User: My target is a PadR family transcriptional regulator from Cyanophyceae, possibly a single domain of it. The binder is an antibody Fv.

Target: MALSHAILAAINDCPCSGYDLAKRFDGSVGFFWNATHQQIYRELTKLEEQSQLDARLVQQEHRPDKKIYTLTSKGEETLRSWIE

Starting Fv: VH: QVQLLESGGKLVKPGGSLRLSCAASGFTDNEAAMIWIRQAPGKGLEWISYIGMLGGNKIYADSLMGRFTISRDNAKNSLYLQMNSLRTEDTAVYYCARSEPIYLPGGGLYDSYAHWGQGTLVTVSS VL: DIVMTQSPLSLPVTPGEPASISCRSSQSLVDSAGYSDLEWYLQKPGQSPQLLIYLASKRASGVPDRFSGSGSGTDFTLKISRVEAEDAGVYYCMQNYDSHYTFGGGTKVEIK

This is the structural model for those sequences.
Amino acid sequence: MALSHAILAAINDCPCSGYDLAKRFDGSVGFFWNATHQQIYRELTKLEEQSQLDARLVQQEHRPDKKIYTLTSKGEETLRSWIE
Amino acid sequence: QVQLLESGGKLVKPGGSLRLSCAASGFTDNEAAMIWIRQAPGKGLEWISYIGMLGGNKIYADSLMGRFTISRDNAKNSLYLQMNSLRTEDTAVYYCARSEPIYLPGGGLYDSYAHWGQGTLVTVSS
Amino acid sequence: DIVMTQSPLSLPVTPGEPASISCRSSQSLVDSAGYSDLEWYLQKPGQSPQLLIYLASKRASGVPDRFSGSGSGTDFTLKISRVEAEDAGVYYCMQNYDSHYTFGGGTKVEIK
Repeated sequence: MALSHAILAAINDCPCSGYDLAKRFDGSVGFFWNATHQQIYRELTKLEEQSQLDARLVQQEHRPDKKIYTLTSKGEETLRSWIE
Repeated sequence: QVQLLESGGKLVKPGGSLRLSCAASGFTDNEAAMIWIRQAPGKGLEWISYIGMLGGNKIYADSLMGRFTISRDNAKNSLYLQMNSLRTEDTAVYYCARSEPIYLPGGGLYDSYAHWGQGTLVTVSS
Repeated sequence: DIVMTQSPLSLPVTPGEPASISCRSSQSLVDSAGYSDLEWYLQKPGQSPQLLIYLASKRASGVPDRFSGSGSGTDFTLKISRVEAEDAGVYYCMQNYDSHYTFGGGTKVEIK
């Protein structure tokens, strides 16, 4: 299963930020990922550019704004086709 | 004051095993990636392993051929490297390093390896 | 793995003069935020490596402003505007763009 599949599945389960997603993967069992925080963030941006994810900016105190990701209809279609 | 301190380096015979430790102190949290780097005598730096902040995401250099295992115990603020089937070419000073994460626009992180231990010497010789 | 090539291998420098070290990667290091994921380290004789530059151009805490990093993509330069005796050692570039981090071969800066 590719990293993009795992990201789409995780966000389908619960919308989250890139930081929260990286923590979820780092704490997960059942998959072995060779991905750093930067690679996860890079893949999230790629999926957003491909219109498979939407992002909403959320203001943070003393930190740059973060994005909360959700699946688009296209992202749901991609996830469904790969699971099947 | 932050500090990383490696320990466990010693002389071992080829084929042997050894466990290195890296104790972290003075950091306000345990939520940073950590890596092991080694330096053979008179040679350059070689990254050998990465572990994510919660300990589930582990990455190894191909040169290790599956012989090493990285782990961490965040309750003890410690990083470990289990080395098996040691070879003479594993002779090196082993450093641990810890990320100082940089928050990027859009909510991502960049791992900047600002903190290094002093190293521990592993010698693999008959 | 991404290959990091440094030049020169050895750089004798007169104190007070500038120094320039080159690092080239076998592929682009530009991340999705537009930064190049490249670090510079100095290892002084008998010491651990210390971070000088992150994200190709940003100085780490406590690093003097005579050190500057530049470049993007595949070609990177570390400059020391006026070399001091304490700058002697081996300089390494490292990419943390890929899952497998790689270092350059090192550049030994010697004070003449």

Where is the site?

Reply: It spans the target's helical residues Y19, K23 and D26, a helix carrying H37, Q38 and R42, and the loop around P64. Structures and the effects of mutations are all computed here, not measured. Binder residues are marked VH or VL and numbered sequentially along each chain; unmarked residues are the target's.

User: What happens to binding if I introduce VH G56L/L109I and VL S32R?

Reply: Predicted binding drops sharply. Originally, the VH G56 backbone hydrogen-bonds to D26, VH L109 lies against Y19 and H37, and VL S32 hydrogen-bonds to T45. The mutant cannot be placed reliably, so crowding by the larger side chains is only a guess.

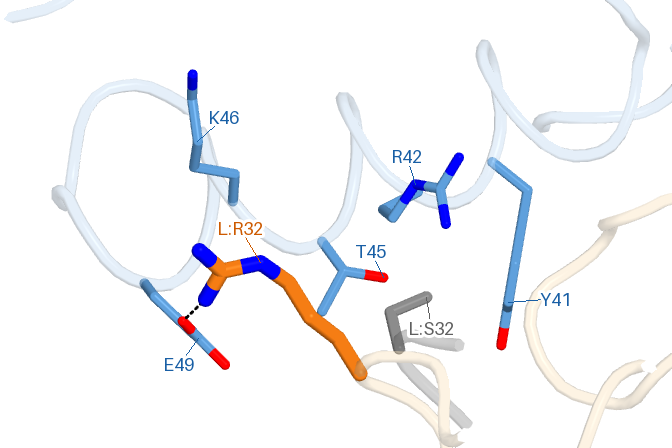
VL S32R near R42, T45 and K46, with the old side chain gray, the new orange and target residues blue. In every panel, a dashed line is a polar contact in that particular model; the text follows the consensus of the predictions, so the two can differ.

User: Does VH G55F/Y103V/P105Q tighten or loosen the modelled complex?

Reply: It loosens it greatly, leaving no dependable pose. The mutations replace VH G55, whose backbone bonds to D26, VH Y103, which contacts R63 and P64, and the peripheral VH P105. Their effects cannot be separated.

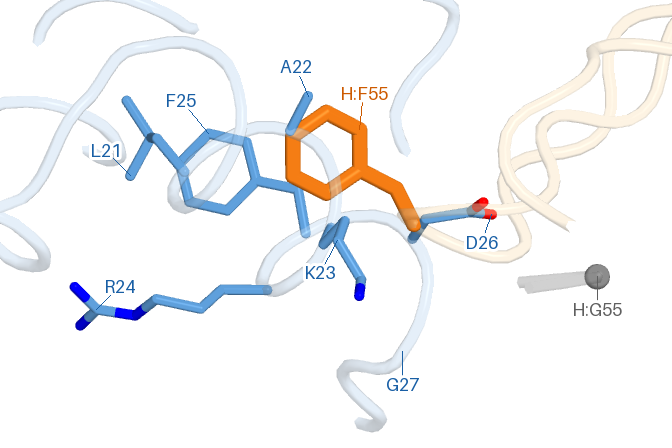
VH G55F laid onto the earlier pose, near K23, D26 and G27.

User: Is VH G106E with VL N96P neutral?

Reply: No, it is predicted to be detrimental. The backbone hydrogen bond at VH 106 moves from D65 to K67, and VH Y103 stops resting against R63, suggesting a shifted CDR-H3. VL 96 keeps its bond to Q38.

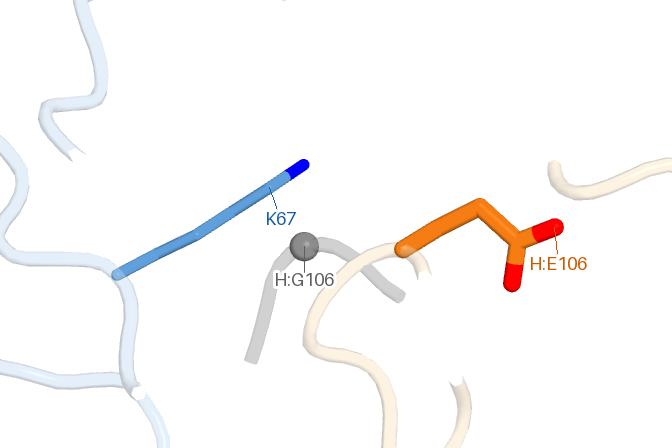
VH G106E beside K67, with the old binder laid onto the new pose.

User: What does VH L104P do to binding?

Reply: Predicted binding stays about level. The leucine only grazes P64 and the proline makes no lasting contact, so this side chain probably matters little. The starting design remains the incumbent.

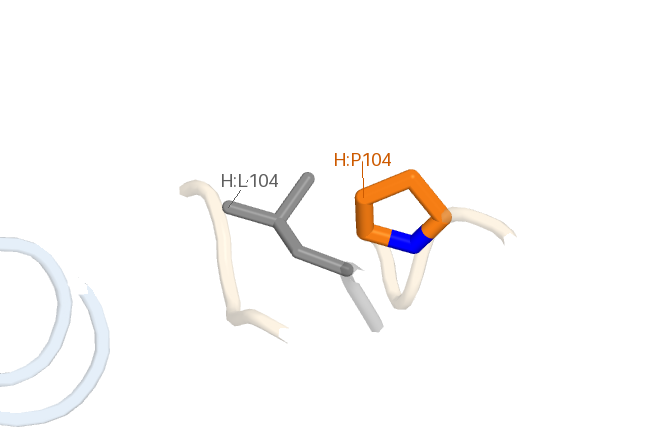
VH L104P, with the old binder laid onto the new pose and no target residue nearby.

User: Does VH M53I/Y103L tighten or loosen the complex?

Reply: It loosens the modelled complex, and the pose becomes uncertain. VH M53 nestles among Y19, K23 and H37, where a branched isoleucine might fit poorly, but the tyrosine contacting R63 is removed too.

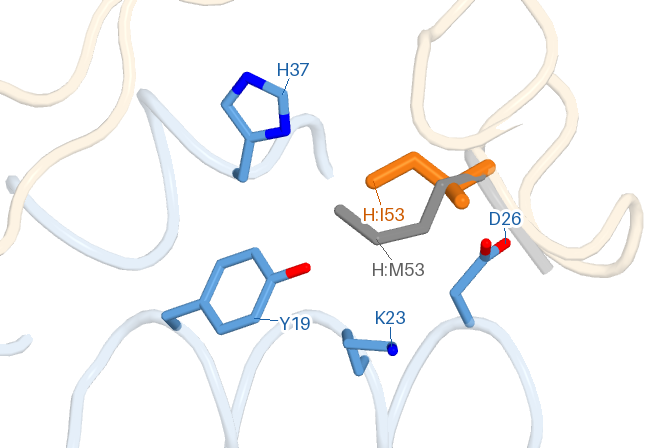
VH M53I among Y19, K23, D26 and H37.

User: Is VH Y103L alone neutral?

Reply: No, it lowers predicted binding by itself, again without a trustworthy pose. The tyrosine hydrogen-bonds to R63 and lies against R63 and P64. Leucine has neither its hydroxyl nor its flat ring, which plausibly explains the loss.

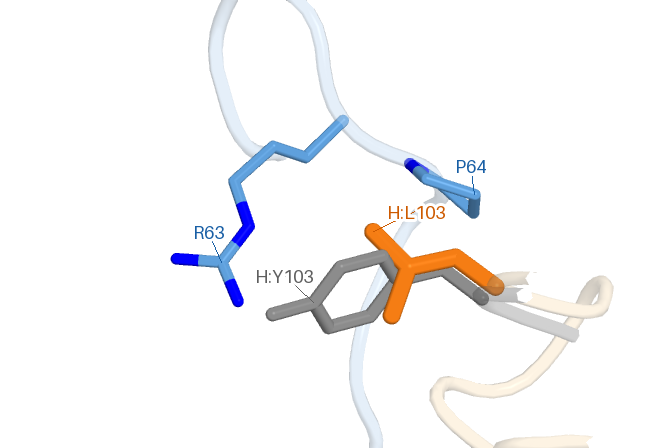
VH Y103L beside R63 and P64.

User: What happens with VH G52R/G106N/G108R?

Reply: Computed binding falls steeply, and no reliable placement emerges. VH G52 and G108 skim D26 and Y41 respectively, while VH G106 pairs backbones with D65. These loops may depend on glycine's small size or flexibility somewhere, but no single position is implicated.

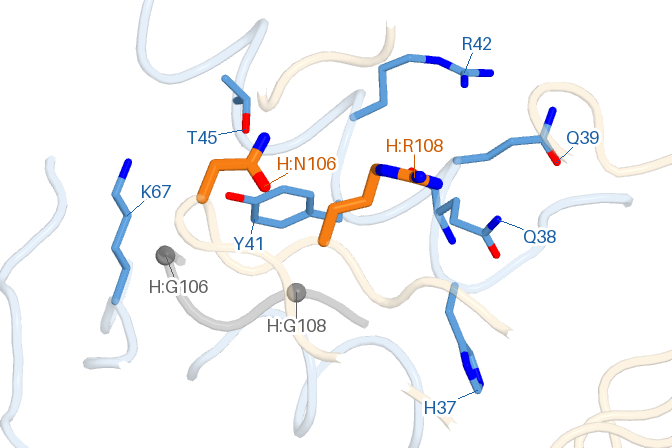
VH G106N/G108R laid onto the earlier pose, near Y41, T45 and K67.

User: Does VH A33P/K58R tighten or loosen the complex?

Reply: It tightens the modelled complex and becomes the incumbent. VH A33 has no stable contact, whereas the proline ring rests against H37; VH 58 just brushes N34 either way. VH Y50 also gains a hydrogen bond to the H37 backbone. Better packing there is a plausible cause, though neither mutation is tested alone.

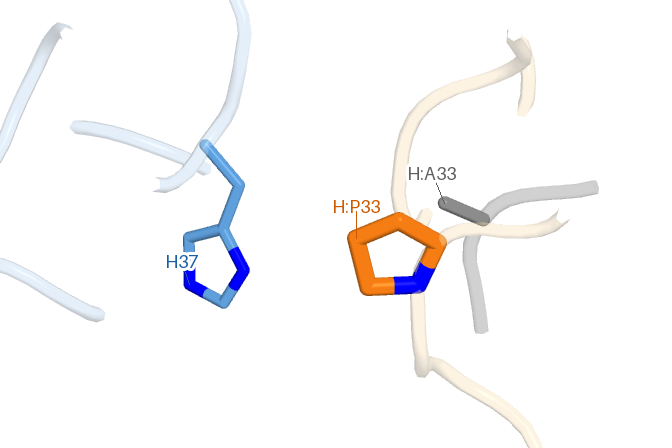
VH A33P beside H37.

User: Is VL S99T neutral?

Reply: Yes, essentially neutral in the prediction. Both small hydroxyl side chains only skirt N34, T36 and Q39, and the incumbent keeps serine.

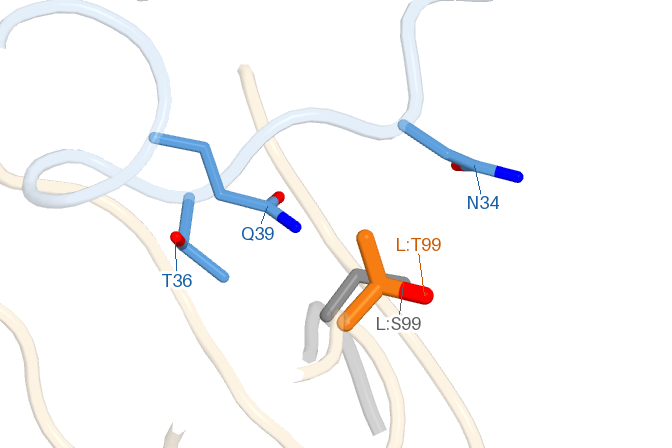
VL S99T near N34, T36 and Q39.

User: What if I introduce VH G107Y and VL Y97Q?

Reply: Predicted binding decreases. Replacing a glycine with little contact, the new tyrosine hydrogen-bonds to Q38, R42 and T45. However, VL 97 loses its packing against R42, and VH G106 and VL D37 lose bonds to K67 and Q38, respectively. The new contacts apparently fail to repay those losses.

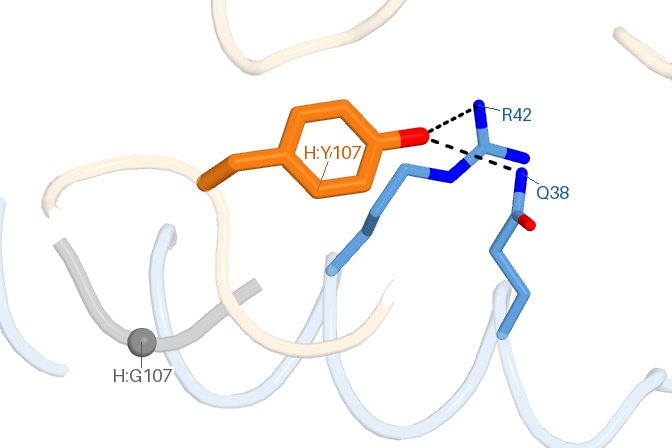
VH G107Y near Q38 and R42, with the old binder laid onto the new pose.

User: Does VH L54E/R58K/L109Q tighten or loosen the complex?

Reply: It loosens the modelled complex, although VH E54 adds a salt bridge to K23. VH 109 trades packing against H37 and Q38 for hydrogen bonds to H37 and Y41, while VH 58 stays marginal. Burying polar groups in place of leucines may cost more than the bonds return.

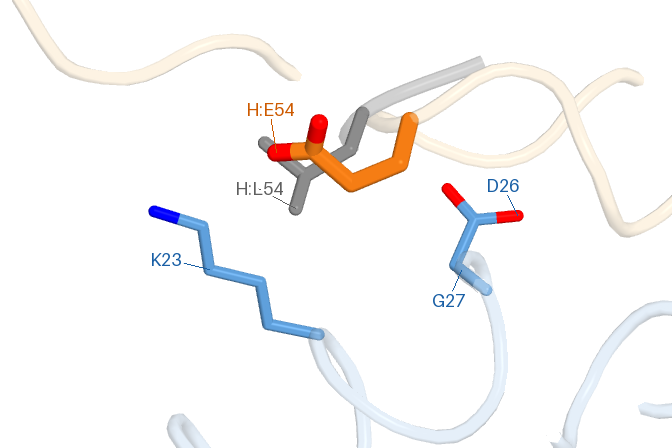
VH L54E beside K23, D26 and G27.

User: Is VH G52L/N57D/I59T neutral?

Reply: No, it is predicted to be severely detrimental, with no convincing pose. In the incumbent, VH G52 sits near D26, VH N57 bonds to D26 and A35, and VH I59 covers N34 and A35. Added bulk or negative charge beside D26 could be responsible.

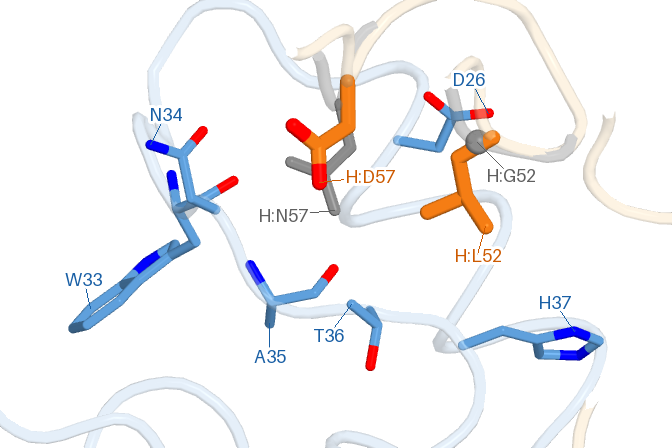
VH G52L/N57D near D26, N34 and A35.

User: How does binding respond to VH P33L/I59L with VL N96L?

Reply: It is expected to decrease. VH 33 still meets H37, but VH 59 loses A35, VL 96 loses its backbone bond to Q38, and VH L54 loses its bond to D26. Several small losses may add up.

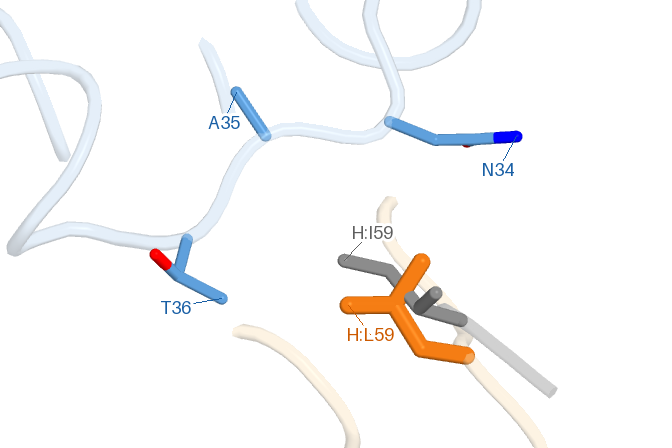
VH I59L beside N34, A35 and T36.

User: Does VH G108D with VL D37G/A60F tighten or loosen the complex?

Reply: It tightens the modelled complex, and all three mutations enter the incumbent. Where glycine only grazes Y41 and T45, VH D108 forms a salt bridge with K67, despite the like-charged E48 nearby. VL 37 gives up its Q38 hydrogen bond and R42 salt bridge, and VL 60 has no persistent contact either way. Elsewhere, CDR-H3 gains packing against Y19 and Q38, so the new bridge cannot take sole credit.

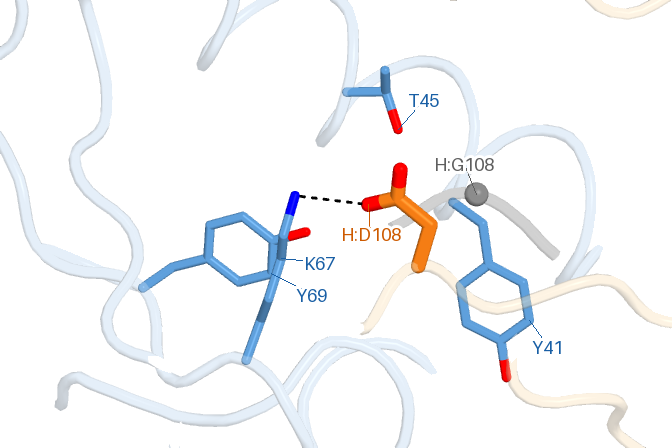
VH G108D among Y41, T45, K67 and Y69.

User: Is VL N96S/D98G neutral?

Reply: Yes, predicted binding hardly moves, and the incumbent stands. VL 96 loses its backbone bond, now to R42, and VL 98 remains peripheral. New contacts between VH D111 and H37 may compensate.

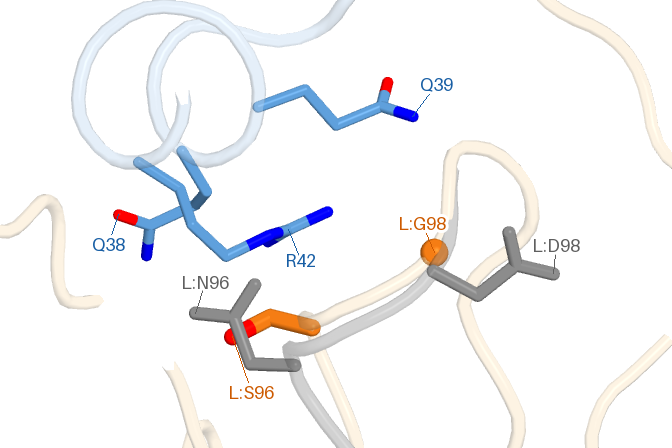
VL N96S/D98G near Q38, Q39 and R42.

User: What happens with VH P33H/Y103Q?

Reply: Computed binding decreases. The histidine keeps the H37 contact and adds a hydrogen bond. The glutamine keeps P64 and bonds to the D65 backbone, but loses the tyrosine's contact with K66. That fits a preference for the aromatic ring, though the histidine may contribute.

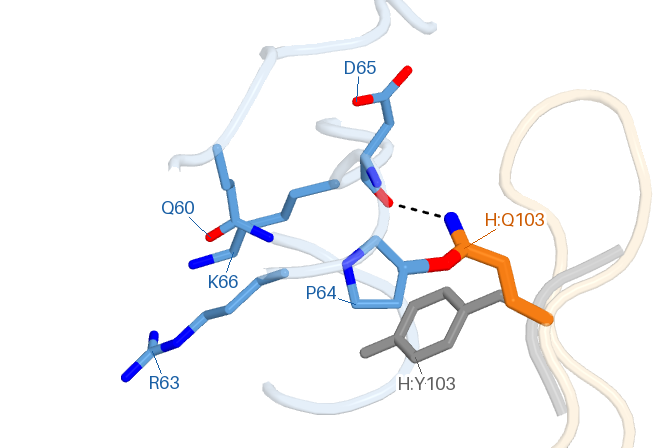
VH Y103Q near P64, D65 and K66.

User: Does VH P101I tighten or loosen the complex?

Reply: It tightens the modelled complex and is kept. The proline makes no consistent contact, whereas isoleucine reaches Y19 and Y41. This mutation acts alone, probably by laying a hydrophobic side chain against both rings, which seems to outweigh a lost salt bridge between VL D31 and R42.

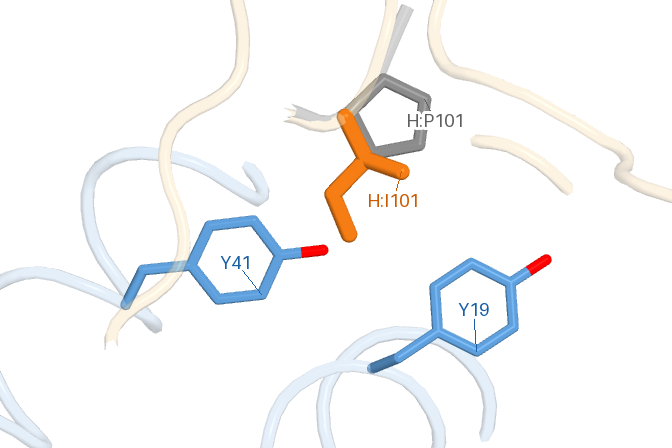
VH P101I beside Y19 and Y41.

User: Which design is best overall?

Reply: The one carrying VH A33P/K58R/P101I/G108D and VL D37G/A60F. Its predicted binding is far better than the starting design's, with moderate confidence in the interface.

Final Fv: VH: QVQLLESGGKLVKPGGSLRLSCAASGFTDNEAPMIWIRQAPGKGLEWISYIGMLGGNRIYADSLMGRFTISRDNAKNSLYLQMNSLRTEDTAVYYCARSEIIYLPGGDLYDSYAHWGQGTLVTVSS VL: DIVMTQSPLSLPVTPGEPASISCRSSQSLVDSAGYSGLEWYLQKPGQSPQLLIYLASKRFSGVPDRFSGSGSGTDFTLKISRVEAEDAGVYYCMQNYDSHYTFGGGTKVEIK

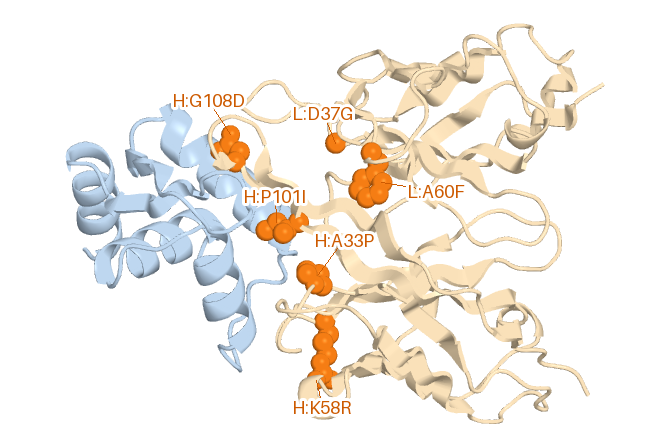
The whole final complex, with the target pale blue, the binder pale orange and side chains that differ from the start as orange spheres.

User: What does this target want from a binder?

Reply: The predictions favor hydrophobic packing over Y19, H37 and Y41, supplied by VH P33, M53, I101 and L109, and a tyrosine at VH 103 against the P64 loop. Of these, only VH I101 and Y103 are supported by single mutations. They also favor a compact CDR-H2 turn offering backbone hydrogen bonds to D26, acidic residues at VH 29, 31 and 108 facing R63, K23 and K67 respectively, and the VL Y97 ring against R42.

Avoid replacing VH Y103. On the weaker evidence of combined mutations, also avoid bulk at VH G52, G55 and G56, and trading the packing of VH L54, VH L109 or VL Y97 for polar side chains, even when new hydrogen bonds or salt bridges appear.